Designing a minibinder for the DNA-binding protein Fis

A phenylalanine on a helix is the lone aromatic residue in this binding site on Fis, a DNA-binding protein from Shewanella baltica. Around it lie aliphatic side chains, amides and charged groups.

Target sequence: MFDQTTNTEVHQLTVGKIETANGTIKPQLLRDAVKRAVTNFFAQLDGQEAQEVYEMVLSEVEAPLLDIIMQHTRGNQTRAANMLGINRGTLRKKLKKYGMN

The starting design is a helical minibinder of 79 residues: SEREERQREVAEMMEAEMDRAEARSGGSELGLQIALFIMFLLMSLYGDELSPEARERFENRFENVSRRIREAAEAARRQ

Here is the predicted structure of the unmutated complex.
């Protein structure tokens, strides 16, 4: 219990609150919200084949991240790449993917 | 009340984001699948803050998008 609680501060993001099955209210983990959304998405498709699911989910985080980092660095791709922890060539490919170039 | 005001604010924010996602879809099968995922992500994040009326409205919207996905997929098979 305590080990799981202490890991929350390092690697967990929370968004809003959720009511649990026994009626308590607690912070909602981002990873759980994403998991629930993807689960419901597949259920709603009812066997229809999903397309490009990796990019579908990833773009909801990656695109806004790149947008804000490029604003923060005023378009300086070298600074942005360093801040993101990726090389500049990788950053340029991602920016092209989202039409931010 | 504050509760009712919050319910309206959440529903309005969700509707705006769903409208944006649907507009970006262009009506394509892939675009509609992306919009549907975004709609369920919004429901996962904020659904507990909705009035029953807003929740039912959004669930009907999800069914509409799902139907359009099926129609687009079937049209592609006929080609």
């Amino acid at each position: 219990m305590f080990d799981q609680t202490t890991n929350t501060e390092v690697h967990q993001l929370t968004v809003g609150k959720i009511e649990t099955a026994n009626g308590t209210i607690k912070p909602q983990l981002l990873r759980d919200a994403v998991k629930r959304a993807v689960t419901n998405f597949f259920a709603q498709l009812d066997g229809q084949e999903a397309q490009e699911v990796y990019e579908m989910v990833l773009s909801e985080v990656e695109a806004p991240l790149l947008d804000i980092i490029m604003q923060h660095t005023r378009g300086n791709q070298t600074r942005a790449a360093n801040m993101l922890g990726i090389n500049r060539g990788t950053l340029r490919k991602k920016l092209k993917k989202y039409g931010m170039n | 009340s504050e509760r009712e005001e919050r319910q309206r604010e959440v529903a309005e924010m969700m509707e705006a984001e769903m409208d944006r996602a649907e507009a970006r879809s262009g009506g394509s099968e892939l675009g509609l699948q992306i919009a549907l995922f975004i709609m369920f992500l919004l429901m996962s994040l904020y659904g507990d803050e909705l009035s029953p009326e807003a929740r039912e409205r959004f669930e009907n919207r999800f069914e509409n998008v799902s139907r359009r996905i099926r129609e687009a997929a079937e049209a592609a098979r006929r080609q």

The binder's second helix lies across that phenylalanine, target F41, while its third helix meets target Q44 and L45. All structures and effects on binding described here are computed predictions, not laboratory measurements. Each round mutates the template, meaning the best design so far.

What does E63A do in the binder's third helix?

Result: Predicted binding is weaker. Binder E63 forms a hydrogen bond with target Q44, which an alanine side chain cannot do. That loss is a plausible cause, although the mutant cannot be placed reliably on the target. The template keeps E63.

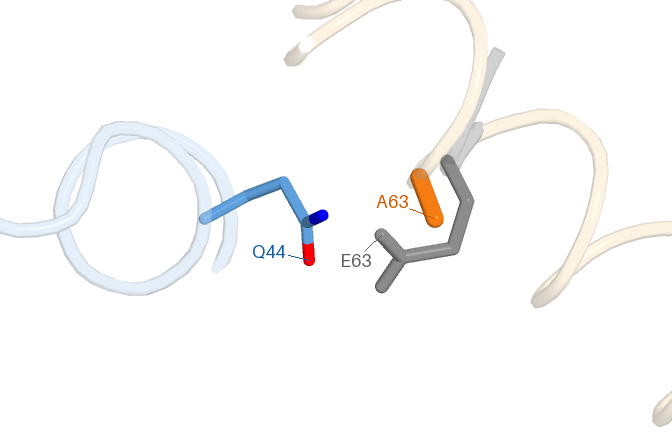
E63A beside target Q44, with the old side chain in gray, the new one in orange and the target in blue. Each close-up shows one of several predicted models, with close polar atoms joined by dashes; only those that persist from model to model count as bonds in the text.

What happens when I38K/S44E puts charges on the second helix?

Result: The pair is predicted to strengthen binding slightly, and it enters the template. Binder I38 rests against target E60, and lysine keeps that contact while adding a salt bridge. Binder S44 hydrogen-bonds to target R36 and the backbone of target A33. Glutamate gives up the bond to A33 but lies against both residues and forms a salt bridge with R36.

Elsewhere, binder Q33 loses its packing against target Q51, as does binder F37 against target E60. Complementary charges probably explain the net gain, but neither mutation can be credited alone.

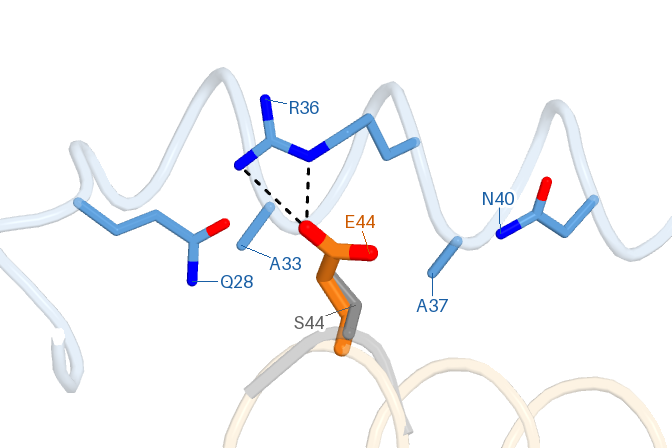
S44E with target Q28, A33, R36, A37 and N40.

How does L41Y fare on the same helix?

Result: Predicted binding is far weaker, so leucine stays. Binder L41 touches target A37 and E60, whereas the tyrosine variant has no dependable modelled arrangement. The ring or its hydroxyl may fit poorly here, but there are no contacts to confirm this.

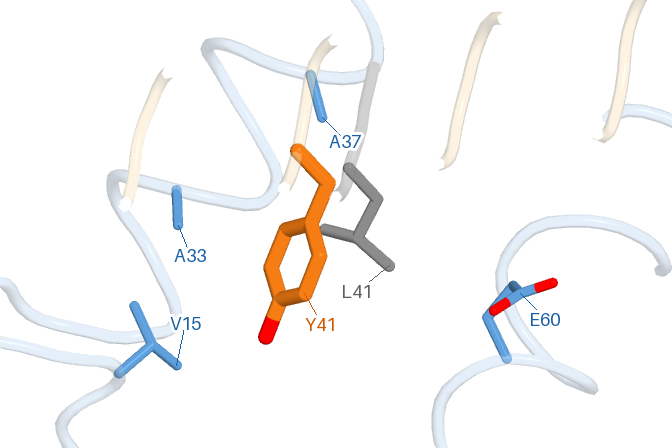
L41Y with target V15, A33, A37 and E60.

What follows from Q33I/F40V, which brings branched side chains to the second helix?

Result: The calculation disfavors the pair, and it is dropped. Binder Q33 lies against target F41, L45 and A50 and hydrogen-bonds to the backbone of loop residues E49 and Q51. Binder F40 covers target A37, N40, F41 and Q44. Isoleucine cannot make those bonds and valine offers less surface, so either could be responsible. The mutant's placement is uncertain.

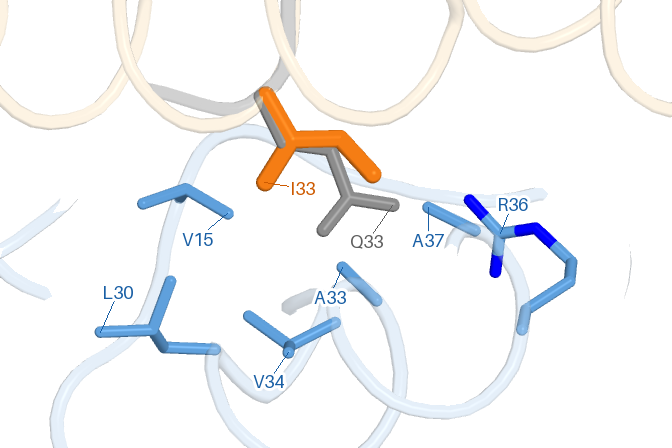
Q33I, with the old binder laid onto the new pose, and target V15, L30, A33, V34, R36 and A37.

Does exchanging a ring for an aliphatic side chain matter in F62I?

Result: Predicted binding is stronger, and I62 joins the template. On the binder's third helix, F62 only grazes target Q44, while isoleucine settles against it. The compact, branched shape seems to suit the space beside this glutamine, whose methylene groups can provide a nonpolar surface.

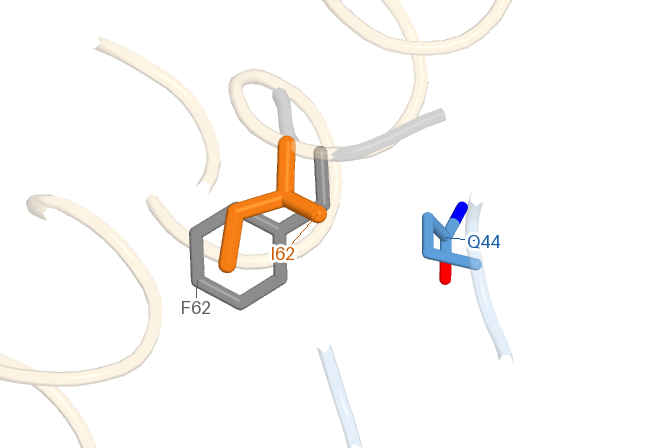
F62I beside target Q44.

What comes of lengthening an acid on the second helix with D48E?

Result: Predicted binding is about the same, and D48 remains. The aspartate skims target K17, I18 and E19. Glutamate makes fuller contact with K17 and I18 but also brings its negative charge near E19, so better packing and repulsion may cancel.

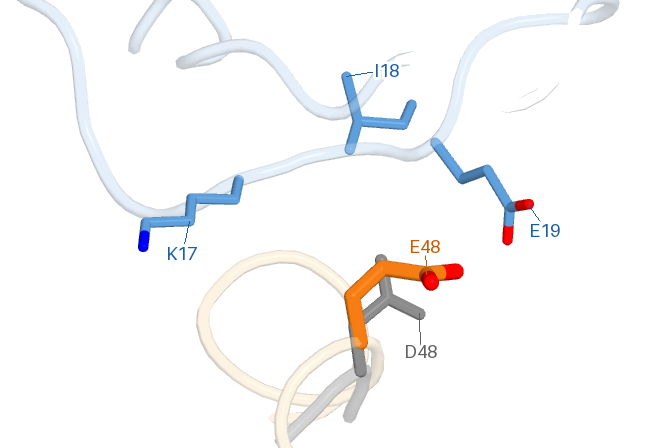
D48E with target K17, I18 and E19.

How does the interface respond to E44W?

Result: The mutation is predicted to weaken binding greatly. In the current template, binder E44 contacts target A33, R36 and A37, with a salt bridge to R36, a hydrogen bond to N40 and a backbone hydrogen bond to Q28. Tryptophan removes the charge and adds bulk, which probably ill suits this polar patch, though no trustworthy pose emerges. E44 is retained.

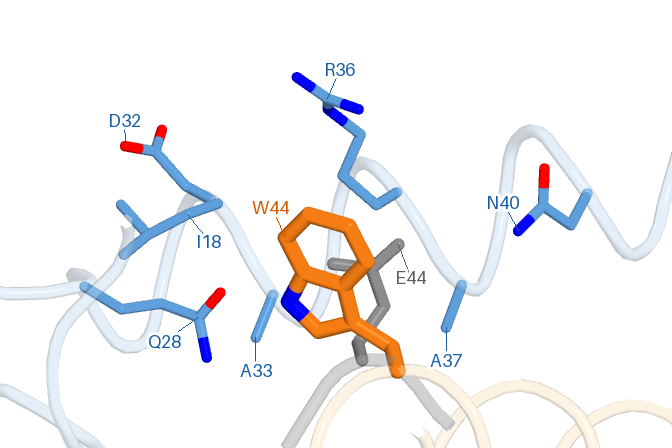
E44W with nearby target residues, including Q28, A33, R36, A37 and N40.

What is the effect of N60A on the third helix?

Result: Predicted binding is essentially unchanged. Neither asparagine nor alanine at binder position 60 has a lasting contact with the target. Binder Q33 loses its contact with target L45, apparently at little cost, and the template stays as it is.

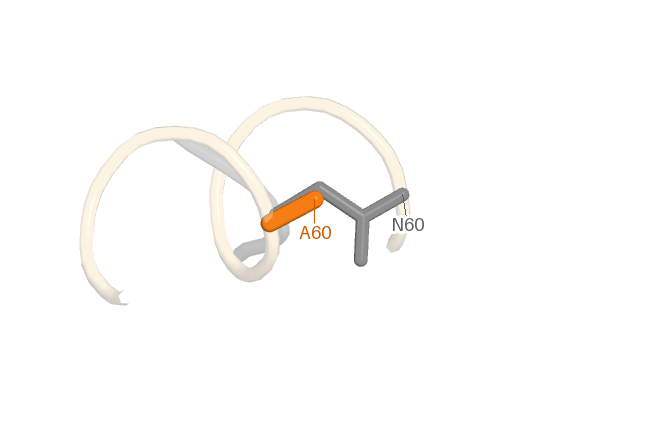
N60A, with no target residue close enough to be drawn.

What happens with L41W, a different aromatic at binder position 41?

Result: Predicted binding is far stronger, and W41 is carried forward. Leucine touches target A37 and E60, while tryptophan keeps E60 and trades A37 for A33 and V34. Its broad indole ring plausibly covers these small nonpolar side chains more fully. Nearby, binder E44 gains a hydrogen bond to target Q28 and loses the one to N40.

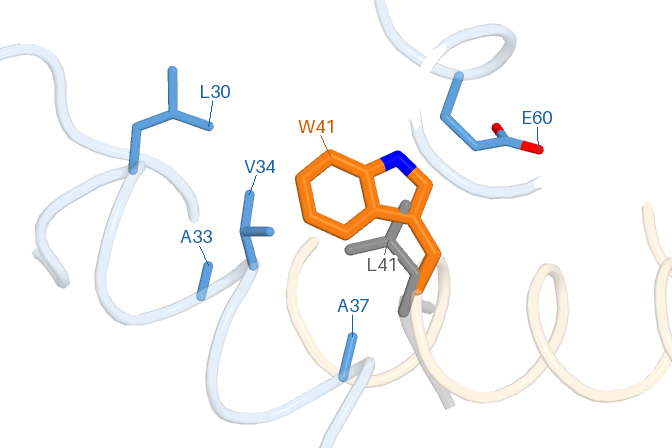
L41W with target L30, A33, V34, A37 and E60.

How does F37L, one helical turn away, compare?

Result: It is strongly disfavored by the calculation, and F37 stays. Binder F37 nestles among target A37, V38, F41, M56, V57 and E60, but leucine no longer reaches A37 or E60. Binder K38 and W41 also lose their packing against target E60, and binder E44 loses a hydrogen bond to target Q28.

New contacts appear, including a salt bridge from binder R3 to target E19, but do not compensate. Leucine probably underfills this largely hydrophobic pocket.

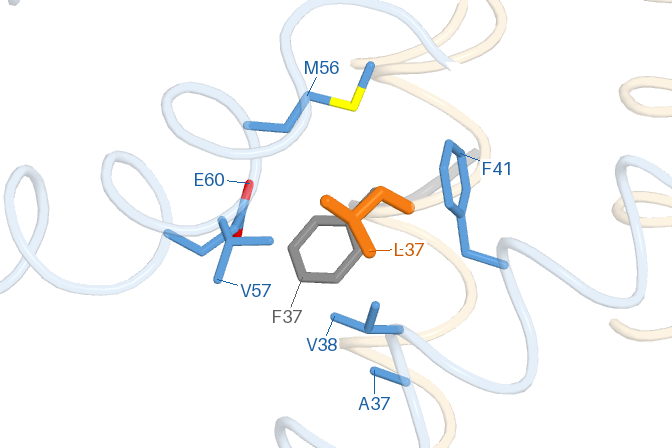
F37L with target A37, V38, F41, M56, V57 and E60.

What does a positive charge do in W41R?

Result: Predicted binding is much weaker, and the template keeps W41. The tryptophan spans target A33, V34 and E60. Arginine could in principle pair with E60, but the variant finds no convincing position on the target. A flexible, charged side chain is likely a poor cover for the alanine and valine.

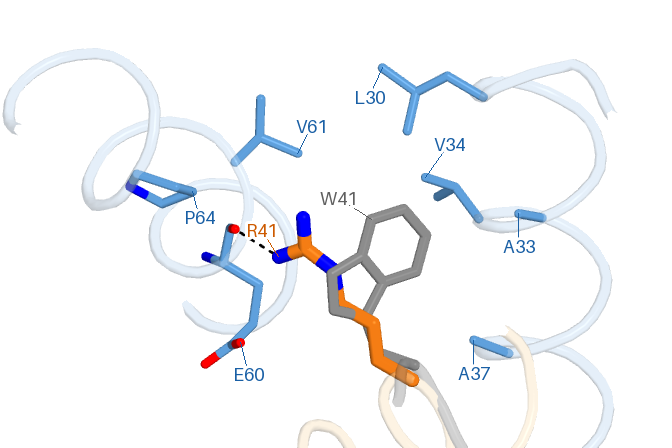
W41R with target L30, A33, V34, A37, E60, V61 and P64.

What if adjacent binder residues change together in F40H/W41L?

Result: The combination is predicted to weaken binding sharply and is set aside. Histidine keeps the phenylalanine's contacts with target N40, F41 and Q44 but loses A37. Leucine touches target A37 in place of A33, V34 and E60. Hydrogen bonds from binder E44 to target Q28 and from binder S66 to target Q44 also disappear. Reversing L41W probably explains much of the decline, leaving the histidine's own effect unknown.

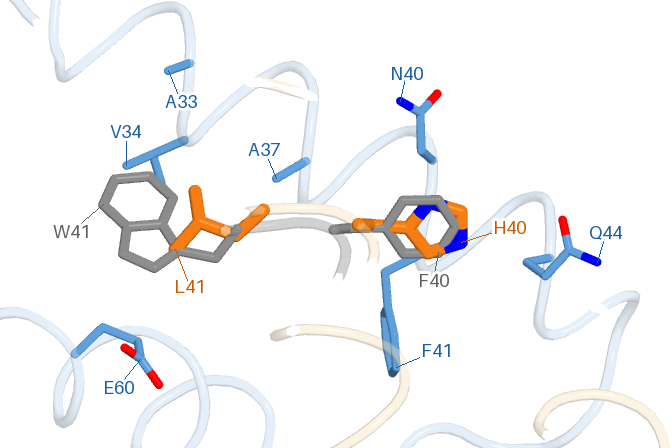
F40H/W41L with target A33, V34, A37, N40, F41, Q44 and E60.

Where do the asparagines of Q33N/K38N leave the design?

Result: Predicted binding is far weaker, so neither is adopted. Binder Q33 reaches the target backbone at E49 and Q51, and binder K38 pairs with target E60. Asparagine shortens the first side chain and removes the charge of the second. Both changes could matter, but they are made together and the resulting complex is too uncertain to interpret.

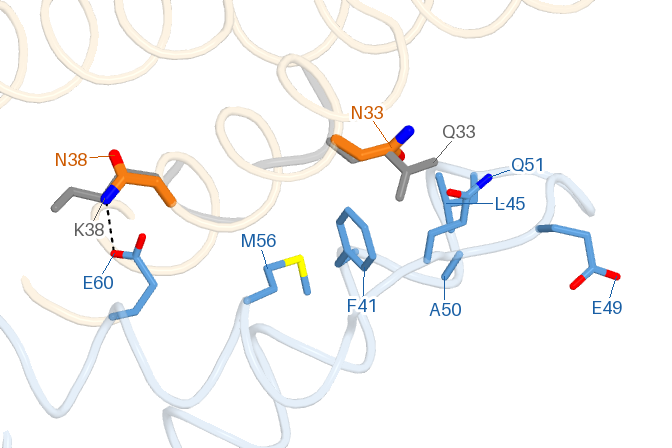
Q33N/K38N with target F41, L45, E49, A50, Q51, M56 and E60.

How does a larger ring fare in F37W?

Result: The calculation disfavors it, and phenylalanine remains. Tryptophan touches the same target residues as binder F37 and adds a hydrogen bond to the backbone of target M56. Other contacts are gained nearby, while binder K38 loses its packing against target E60. The extra bulk may disturb the fit, but the contacts do not clearly explain the outcome.

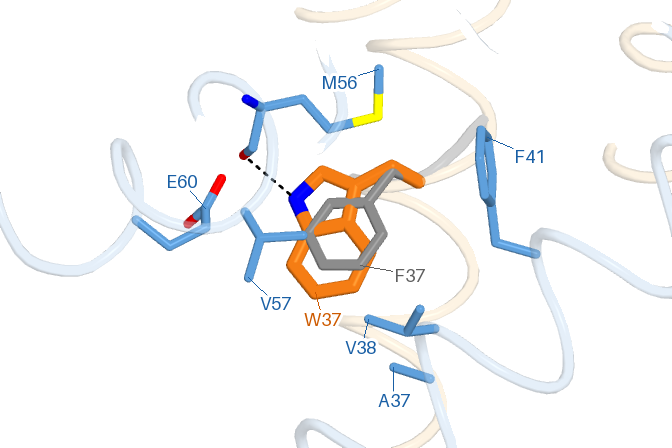
F37W with target A37, V38, F41, M56, V57 and E60.

What does I34F change on the second helix?

Result: Predicted binding stays about level, and I34 is kept. The isoleucine just brushes target M56, whereas phenylalanine lies against target E52, E55 and M56. The added contact may count for little because much of it is with acidic residues that favor water.

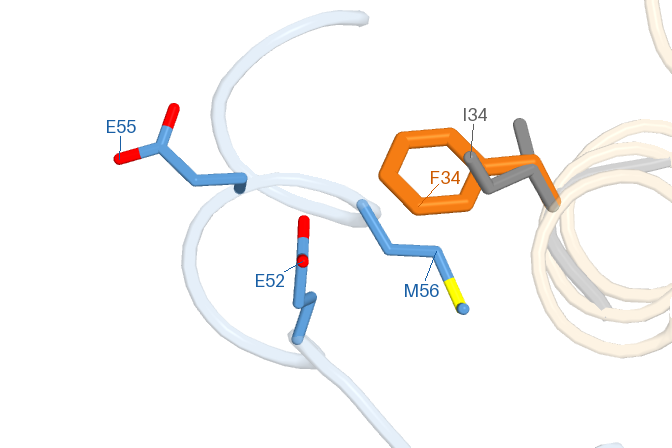
I34F with target E52, E55 and M56.

How does tyrosine compare with tryptophan in W41Y?

Result: Predicted binding is weaker, so W41 stays. Tyrosine now has a defined pose against target A37 and E60, but misses A33 and V34. These contacts resemble those of leucine, supporting the inference that tryptophan's advantage comes from covering A33 and V34.

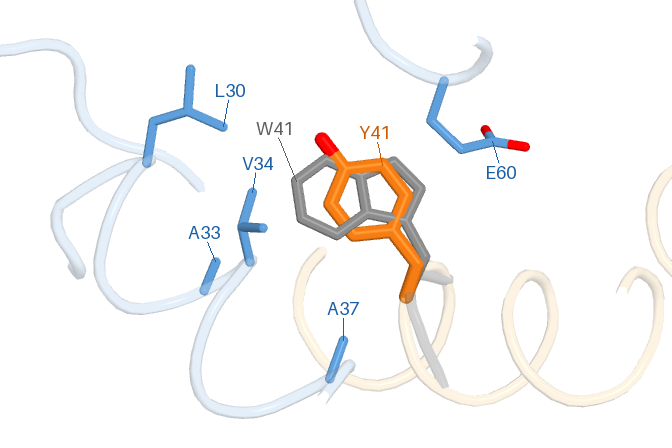
W41Y with target L30, A33, V34, A37 and E60.

What does E22I do in the binder's first helix?

Result: Predicted binding hardly moves, and the template is unchanged. Neither side chain at binder position 22 engages the target consistently. Contacts appear elsewhere, such as binder R70 with target Q48, without evident benefit.

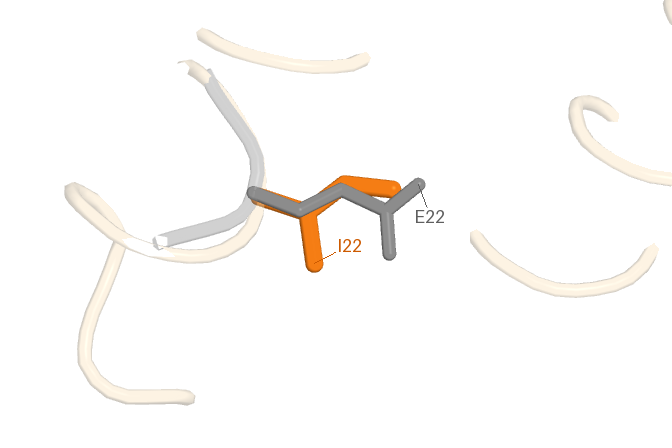
E22I, with no target residue near enough to be drawn.

The best design overall carries I38K/L41W/S44E/F62I. Its predicted binding is far stronger than that of the start, and its interface is modelled with moderate confidence.

Final sequence: SEREERQREVAEMMEAEMDRAEARSGGSELGLQIALFKMFWLMELYGDELSPEARERFENRIENVSRRIREAAEAARRQ

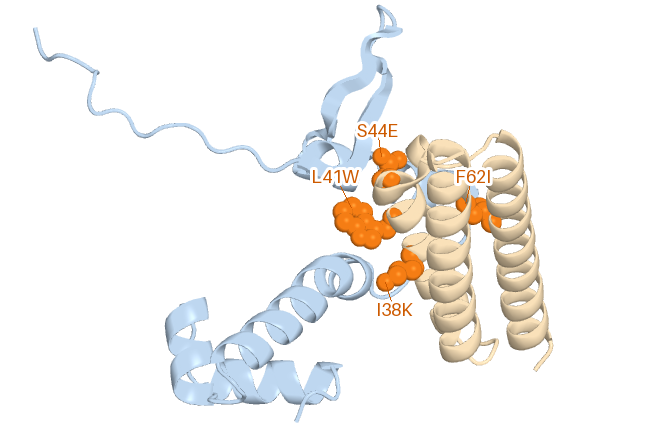
The final complex, with the target in pale blue, the binder in pale orange and the side chains of I38K/L41W/S44E/F62I as orange spheres.

Against Fis, the predictions favor an aromatic core on the binder's second helix, with each ring matched to its place. Position 37 prefers phenylalanine to leucine or tryptophan in the pocket lined by target V38, F41, M56 and V57. Position 41 prefers tryptophan, lying over target A33 and V34. Binder F40 covers the target helix from A37 to Q44, though its contribution is never isolated.

Around this core, the favored design has binder K38 opposite target E60, binder E44 opposite target R36, and binder Q33 bonded to the target's loop backbone. The evidence for K38 and Q33 comes only from paired mutations. On the third helix, the predictions favor isoleucine at 62 and a hydrogen-bonding glutamate at 63, both meeting target Q44.

The calculations argue against leucine, tyrosine or arginine at binder position 41, tryptophan at 44 and alanine at 63. Extra contact at binder positions 34 and 48 brings no clear predicted gain, and neither do the mutations away from the interface at 22 and 60.